Researcher: The target is a Fic family protein from Bacteroidota, possibly just one domain of it: MEGKPVVAPINEVQEVRNALKAYELLDTLDPCKVDDLLKAHATMEVGLIDEIGCFRKGGAGVVSGKTVIHYAPDAERVPFLVNDLFEWLRTTDEHPLIASCVFHYEFEFIHPFADGNGRTGRLWQTLILSRWRSIFKNLPIENIVYKYQKEYYKAIAVSGGKAGCTPFVEFVLGVIAETLTTQETTRKTTQEIILEAIARNPSITRAELAEVVGISPDGVKYHLQKLTKSGRLKRVGSTRRGEWVIE

The starting nanobody is: EVQLVESGGGLVRAGGSLRLSCAASLRKVRGSVKPIGWFRQDPGKEREFVAAIYLGDGYTSYPDSVKGRFTISKDNARNAVYLQMNNLKPEDTAVYYCAVSFFHRLGEEAFAYWGQGTQVTVSS

Folding the sequences together gives this model.
């Protein structure tokens, strides 16, 4: 069975570039300002959809497989519900771990945007946590969720069951605890983005990496040389038809 | 503490009406109650959403099975929520529960506090 890597679709390249830029905003965003949520969404979704930085005009459903877990509120209610959620966030005395998870759970129900609700919601969860402990700026919550994607969606489905948001909170706290127990301070660096792109496409070119990361081709070359020198990356095969191997 | 006390259940003939009330005592709660809702349950089945009213904007929500027949309302002076049930059908027979949530979601799992329930029986 021959699967071969293909050039990543333009959507995947744009998604990575957007995420990098949105996460650079963490120090400037106010978690309690709705306008900052709209700015973050615009940054996260530019070039991917038309309706960026504004609430959806139409209905939506949240699905698991072919099953609709819930229907999102009417679009006309979205501004009120978002403002009410942000007022809760401004006034809650819940611990930031709990507040971030409750916010994310409510945010997914409200489903305020035409697309990008998952990515924007995870960014906001990171934002809330980072105001409690700066180490969370460097924890790749989006990468962690991707790594445990199946378990994450299962936990959301179970949260729709009997226990409110408790199973979802336990899942997220467990993932955070596992990350902290490894005693690695992990942040999403340019080199980590490069390695992730290579993992998805071992034949990716330097020009393609430059576009994914949003830096110059010389910047990509610099990082590839550092990764190769450190032994984390190896070029295999001919100069023109070689592949990257992650070690 | 939160206490929810339902009343107004009983036996009624098909086509009749009942008005359920829920008296809510919301002492020492953290955060604001978002919706107050009504659910109903037949023995051995899962609870079914019947109606909700959001206290912040007065928005009401109903499933298709009761829309047009049931009306939820609130009385701030009495700290009470009412469910006016008109044109009752035998299928409306159930135990009716009042519940509150501190979240905007209307799924059963989002409701933190529940009353003891009041029986509604609709005879043919």
């Amino acid at each position: 069975m021959e699967g071969k890597p293909v050039v990543a679709p333009i959507n995947e390249v744009q998604e990575v570039r957007n995420a990098l830029k949105a996460y650079e905003l963490l120090d400037t965003l106010d978690p309690c300002k709705v306008d900052d949520l709209l700015k973050a969404h615009a940054t996260m979704e530019v070039g991917l959809i038309d309706e960026i930085g504004c609430f959806r005009k139409g209905g939506a459903g949240v699905v698991s497989g072919k099953t609709v877990i819930h229907y999102a509120p009417d679009a006309e209610r979205v501004p009120f519900l978002v403002n009410d959620l942000f007022e809760w966030l401004r006034t809650t005395d819940e611990h930031p771990l709990i507040a971030s998870c409750v916010f994310h759970y409510e945010f997914e129900f409200i489903h305020p945007f035409a697309d990008g609700n998952g990515r924007t919601g995870r960014l906001w969860q990171t934002l809330i946590l980072s105001r409690w402990r700066s180490i969370f700026k460097n924890l790749p919550i989006e990468n962690i969720v991707y790594k445990y994607q199946k378990e994450y969606y299962k936990a959301i489905a179970v949260s729709g069951g009997k226990a409110g948001c408790t199973p979802f909170v336990e899942f997220v706290l467990g993932v955070i605890a596992e990350t902290l127990t490894t005693q690695e301070t992990t942040r999403k660096t340019t080199q980590e983005i490069i390695l992730e792109a290579i993992a998805r496409n071992p034949s990716i070119t330097r020009a393609e990496l430059a576009e994914v990361v949003g830096i110059s081709p010389d910047g990509v070359k610099y990082h590839l040389q550092k990764l190769t020198k450190s032994g984390r990356l190896k070029r295999v095969g001919s100069t023109r038809r070689g592949e990257w191997v992650i070690e | 503490e939160v206490q929810l006390v339902e009343s107004g259940g009983g036996l009624v003939r098909a086509g009749g009406s009942l008005r359920l009330s829920c008296a809510a005592s919301l002492r020492k709660v953290r955060g604001s109650v978002k919706p107050i809702g009504w659910f109903r349950q037949d023995p051995g089945k899962e609870r079914e959403f019947v109606a909700a009213i959001y206290l912040g904007d007065g928005y009401t929500s109903y499933p298709d099975s009761v829309k047009g027949r049931f009306t939820i309302s609130k009385d701030n002076a009495r700290n009470a929520v009412y469910l006016q049930m008109n044109n009752l059908k035998p299928e409306d027979t159930a135990v009716y529960y009042c519940a509150v949530s501190f979240f905007h979601r209307l799924g059963e799992e989002a409701f933190a506090y529940w009353g003891q329930g009041t029986q509604v029986t609709v005879s043919s």

Modeller: All the structures and outcomes here are computed predictions, and none has been checked by experiment.

Researcher: Numbering each chain sequentially, what does Y59->K do in the binder's CDR2?

Modeller: Y59 rests against the target's helical residue R77. The mutant is expected to be a much weaker binder, and it has no reliable pose. Lysine probably suffers from losing the ring and bringing a positive charge near arginine. The starting design remains the parent sequence.

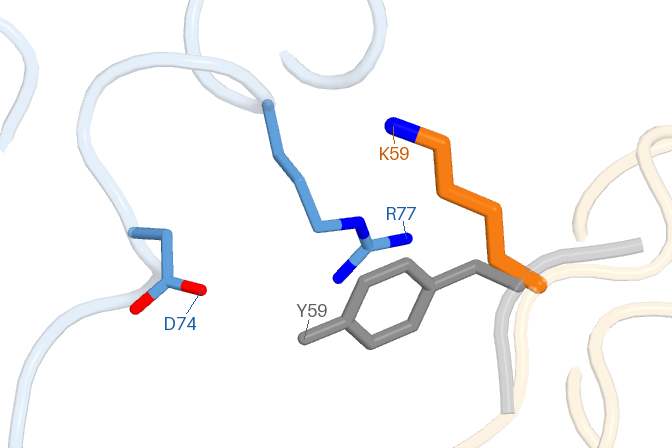
Y59->K overlaid on the parent's pose near target D74 and R77, with the old side chain gray, the new one orange and target residues blue. Throughout, dashed lines are the polar contacts of just the one model drawn; the text follows the consensus of the predictions, so the two can differ.

Researcher: What about F103->N in CDR3?

Modeller: F103 lies against V102 and E106 on a target helix. This substitution is predicted to be harmful and is dropped. The binding mode becomes uncertain, perhaps because a small polar amide cannot cover the surface that a phenyl ring does.

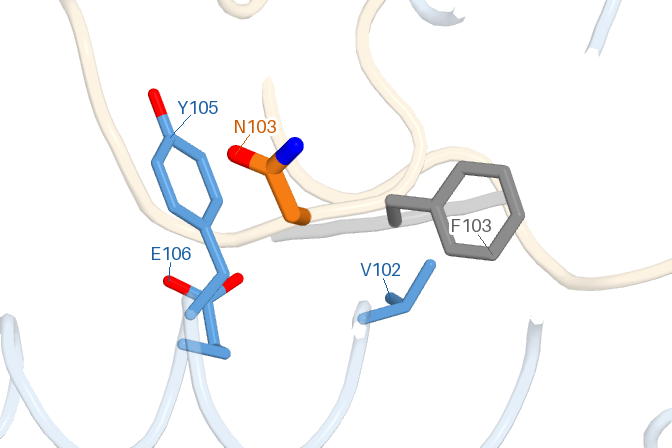
F103->N beside target V102, Y105 and E106.

Researcher: And Y59->I?

Modeller: This takes the tyrosine away from target R77 again. A much weaker binder is expected, with no dependable pose, so the parent sequence stays. Isoleucine is uncharged, which suggests that the lost ring matters: an aromatic face suits arginine's flat, cationic end.

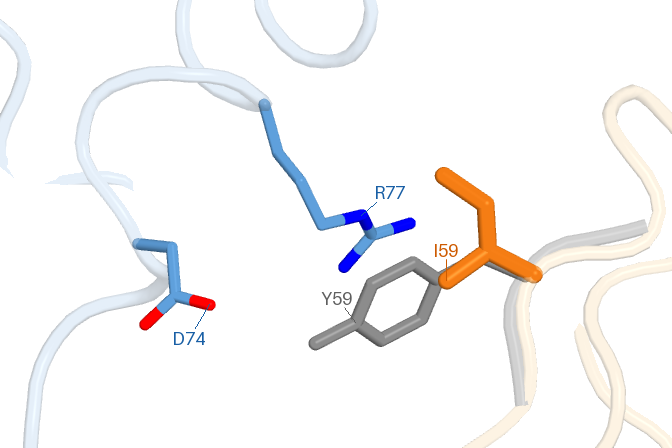
Y59->I overlaid on the parent's pose near target D74 and R77.

Researcher: How does I36->V/R105->P fare?

Modeller: I36, in CDR1, has no consistent target contact. The binder's R105, in CDR3, lies along target Y105 and F109 and hydrogen-bonds to the Y105 backbone. The pair is predicted to be harmful and is discarded. No clear pose emerges. Proline removes the long side chain and constrains the loop, a plausible cause, though I36->V may contribute.

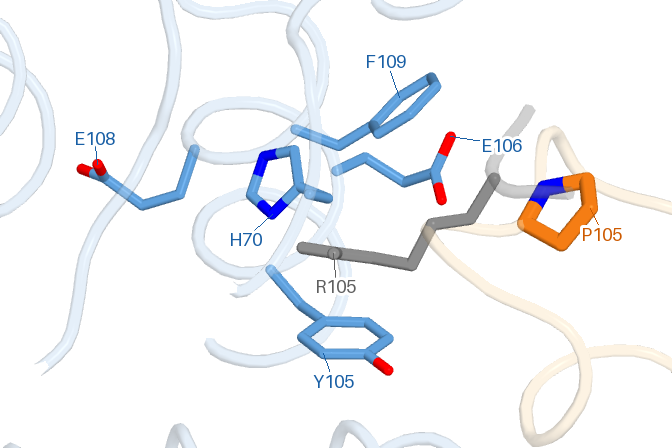
R105->P overlaid on the parent's pose near target H70, Y105, E106, E108 and F109.

Researcher: What happens with R105->K?

Modeller: It keeps the charge of the arginine lying on target Y105 and F109. The mutant is expected to be a weaker binder and is not kept. Lysine still touches both rings and makes a backbone hydrogen bond with target E106, while binder F102 and F103 reach target G160 and I156, respectively. But the bond to the Y105 backbone is gone, so arginine's reach and hydrogen-bonding geometry seem to matter beyond charge.

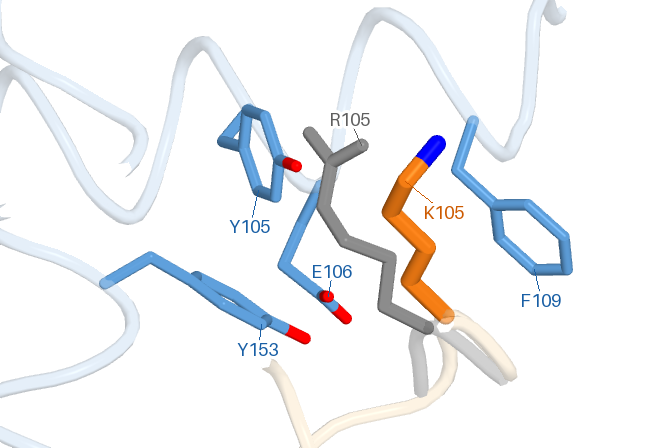
R105->K, with the parent overlaid on the new pose, near target Y105, E106, F109 and Y153.

Researcher: What does Y59->V give?

Modeller: Valine replaces the ring next to target R77. That is predicted to be harmful, so tyrosine stays. The binder repositions, with V59 still touching R77 and F103 reaching target Y105. A small aliphatic group probably covers arginine less well, but the contacts don't explain why valine costs less than isoleucine.

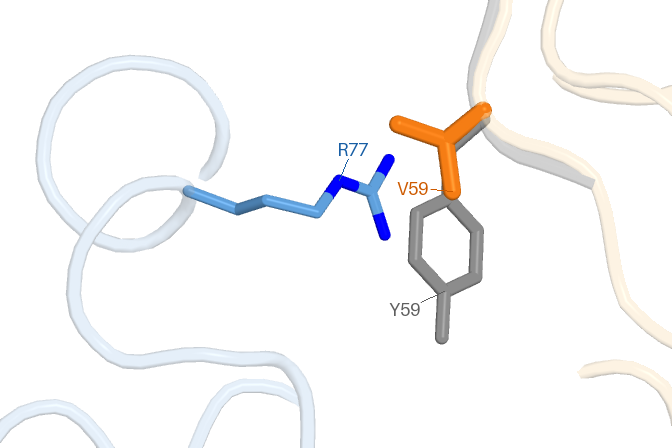
Y59->V, with the parent overlaid on the new pose, beside target R77.

Researcher: What about A110->D in CDR3?

Modeller: A110 makes no lasting contact with the target. This mutant is expected to be a stronger binder and becomes the parent sequence. Aspartate hydrogen-bonds to target Y105, and binder F103 also meets that ring. A carboxylate is a good acceptor for a tyrosine hydroxyl, which likely explains the gain.

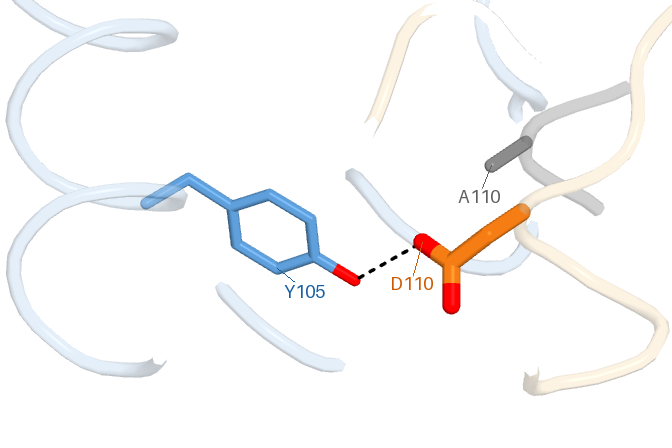
A110->D beside target Y105.

Researcher: And G107->A, in the same loop?

Modeller: G107 has no regular partner on the target. The substitution is predicted to be helpful, and it joins D110 in the parent sequence. Alanine makes no steady contact either. Binder D110 now leans on target Y105, while binder Y54 loses touch with R77 and binder H104 loses a hydrogen bond to D84. These contacts don't account for the gain; alanine may stiffen the loop in a useful shape.

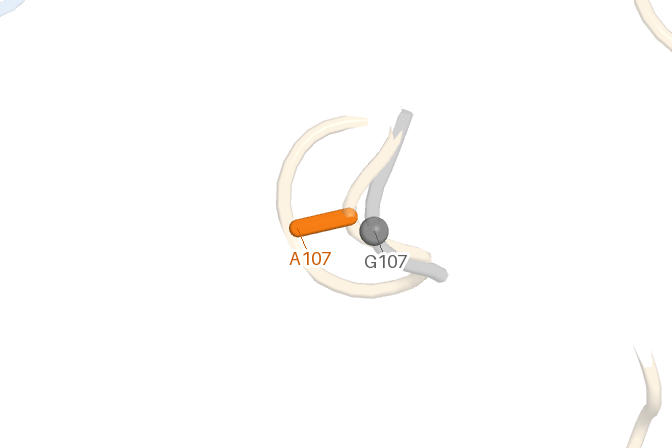
G107->A, with the parent overlaid on the new pose and no target residue close enough to draw.

Researcher: How about R105->P/A107->T?

Modeller: Binder R105 lies on target Y105 and F109 and bonds to the Y105 backbone, while A107 has no steady partner. The mutant is expected to be a far weaker binder and is set aside. Its pose is unresolved. Proline is common to this and the earlier unfavorable pair, making it the likelier cause, though threonine's share is unknown.

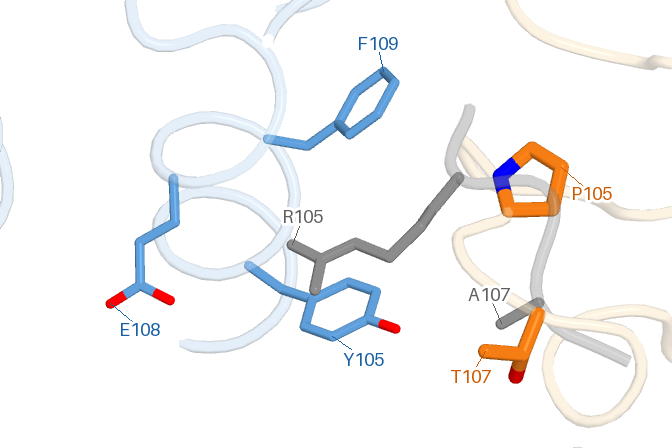
R105->P/A107->T overlaid on the parent's pose near target Y105, E108 and F109.

Researcher: What does H104->I/E109->G do in CDR3?

Modeller: H104 sits against target L81, E106 and F109, hydrogen-bonding to E106 through both side chain and backbone. Binder E109 only grazes target A157. Together the substitutions are predicted to be very helpful, and both enter the parent sequence.

The pose moves. I104 keeps the backbone bond to E106 and nestles among target D84, L85, E106, F109 and I110. G109 forms a backbone-to-backbone hydrogen bond with target G161. The binder's framework joins in, E46 touching target K162 and R47 making a backbone hydrogen bond with it, and F103 reaches target C165. Isoleucine plausibly suits the largely hydrophobic site between helices, while glycine may let CDR3 approach the target's glycine-rich loop. Neither can be credited alone.

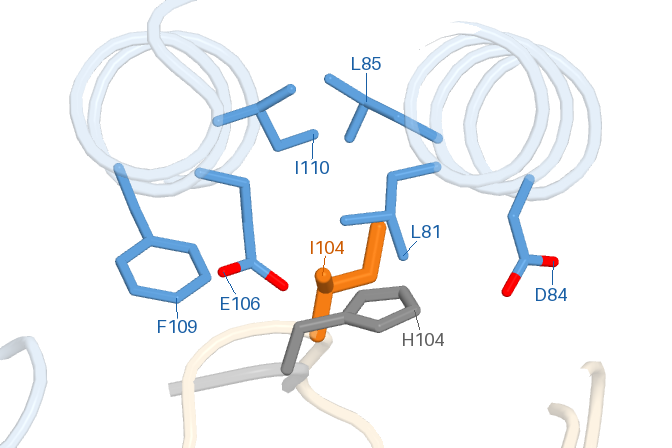
H104->I, with the parent overlaid on the new pose, among target L81, D84, L85, E106, F109 and I110.

Researcher: What about D57->N in CDR2?

Modeller: D57 forms a salt bridge with target R77 and touches F80. A much weaker binder is expected, so aspartate is retained. The mutant cannot be placed with confidence. Asparagine is nearly the same shape but neutral, which points to the charge pairing as the important feature.

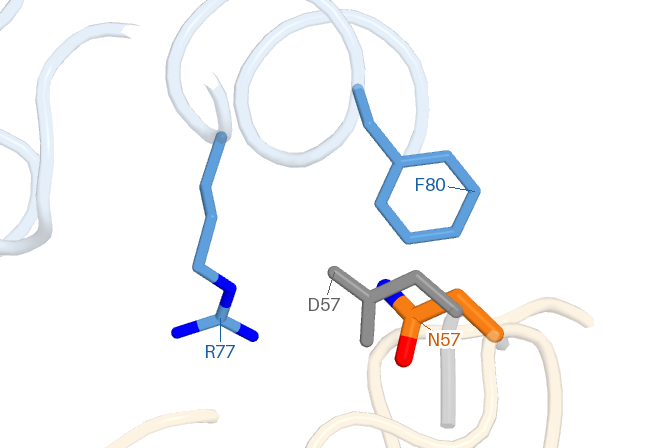
D57->N overlaid on the parent's pose near target R77 and F80.

Researcher: And Y54->K/Y59->N, also in CDR2?

Modeller: In the parent sequence, Y54 covers target F80 and L81 and hydrogen-bonds to D84, while Y59 rests on R77. The combination is predicted to be very harmful and is not carried forward. It yields no trustworthy pose. Losing both rings probably strips the packing from this helix, but since other replacements of Y59 are harmful by themselves, the cost of Y54->K is unclear.

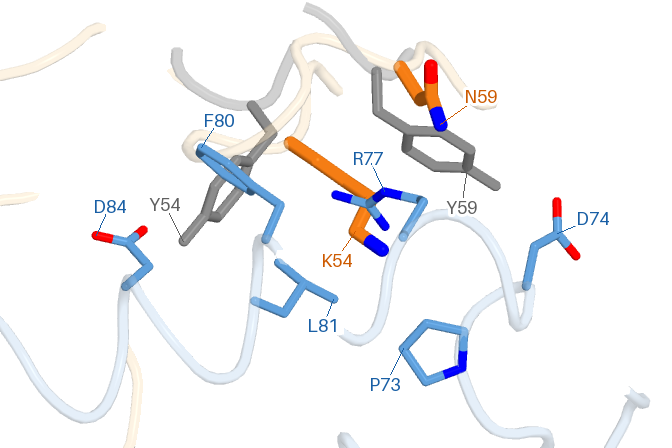
Y54->K/Y59->N overlaid on the parent's pose near target P73, D74, R77, F80, L81 and D84.

Researcher: How does F103->N/D110->N compare?

Modeller: Binder F103 now contacts target V102, Y105, E106 and C165. Binder D110 touches Y105 and G164 and hydrogen-bonds to Y105 and the C165 backbone. The mutant is expected to be a much weaker binder, leaving the parent sequence unchanged.

N110 preserves those hydrogen bonds but no longer packs against Y105. N103 touches only E106, to which it hydrogen-bonds, and binder R105 switches its bond from the backbone of target Y105 to that of I156. Lost aromatic packing is a likely cause, since F103->N is harmful alone, though the lost charge at 110 may add to it.

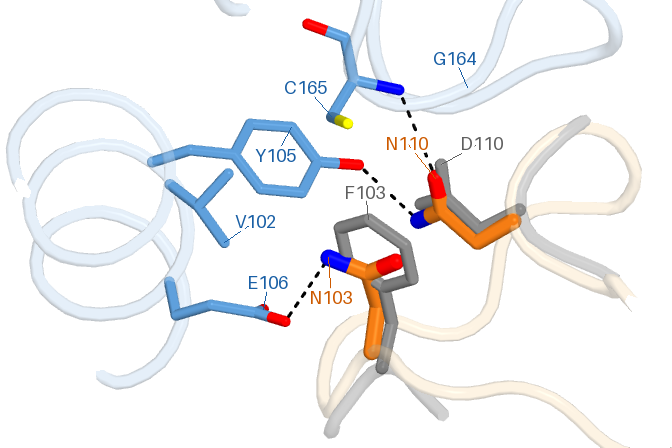
F103->N/D110->N near target V102, Y105, E106, G164 and C165.

Researcher: What about D110->V?

Modeller: It replaces the aspartate that bonds to target Y105 and the C165 backbone. This is predicted to be very harmful and is rejected. Valine still touches Y105 but can make neither bond. The binder shifts: its E46 and R47 leave target K162, and F103 trades target C165 for I156. Polar bonding at 110 appears to help hold the binder against this loop.

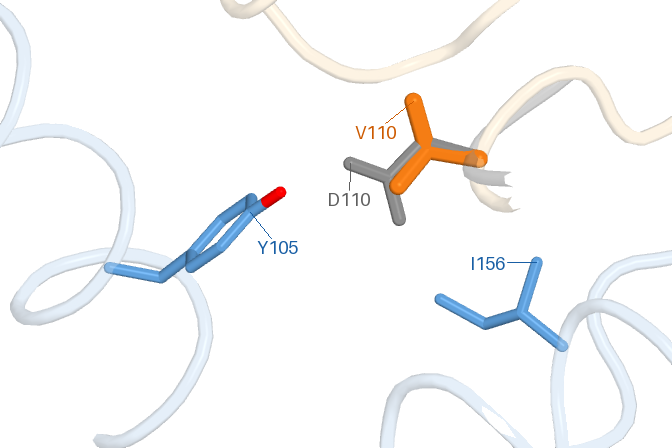
D110->V, with the parent overlaid on the new pose, near target Y105 and I156.

Researcher: Which design comes out best overall?

Modeller: The one carrying H104->I/G107->A/E109->G/A110->D. It has a confidently modelled interface and is expected to be a much stronger binder than the starting nanobody.

Its sequence is: EVQLVESGGGLVRAGGSLRLSCAASLRKVRGSVKPIGWFRQDPGKEREFVAAIYLGDGYTSYPDSVKGRFTISKDNARNAVYLQMNNLKPEDTAVYYCAVSFFIRLAEGDFAYWGQGTQVTVSS

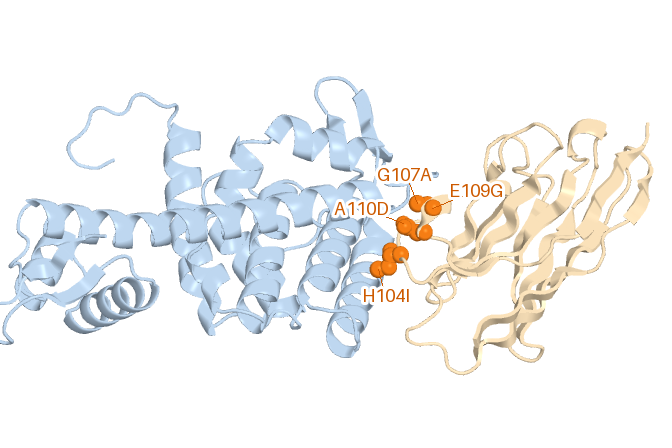
The whole final complex, with the target pale blue, the binder pale orange and side chains that differ from the start as orange spheres.

Researcher: What does this target want from a binder?

Modeller: Along the target helix bearing R77, F80, L81 and D84, the predictions favor a negative charge at binder position 57 and an aromatic ring at 59, both meeting R77. Binder Y54 and K34, the latter salt-bridged to D84, also contribute contacts, though their separate value is unknown.

On the target helix spanning V102 to I110, they favor CDR3 with an aromatic ring at 103, arginine at 105, and aspartate at 110 to link target Y105 with the C165 backbone. Hydrophobic isoleucine at 104 and glycine at 109 are favored as a pair. Small residues suit the approach to the target's G160 to K162 loop, where binder A107 and G109 end up in contact and binder E108 forms a salt bridge with K162.

The predictions argue against neutralizing binder D57, removing the rings at 59 or 103, putting lysine or probably proline at 105, and leaving position 110 without a side chain that can hydrogen-bond.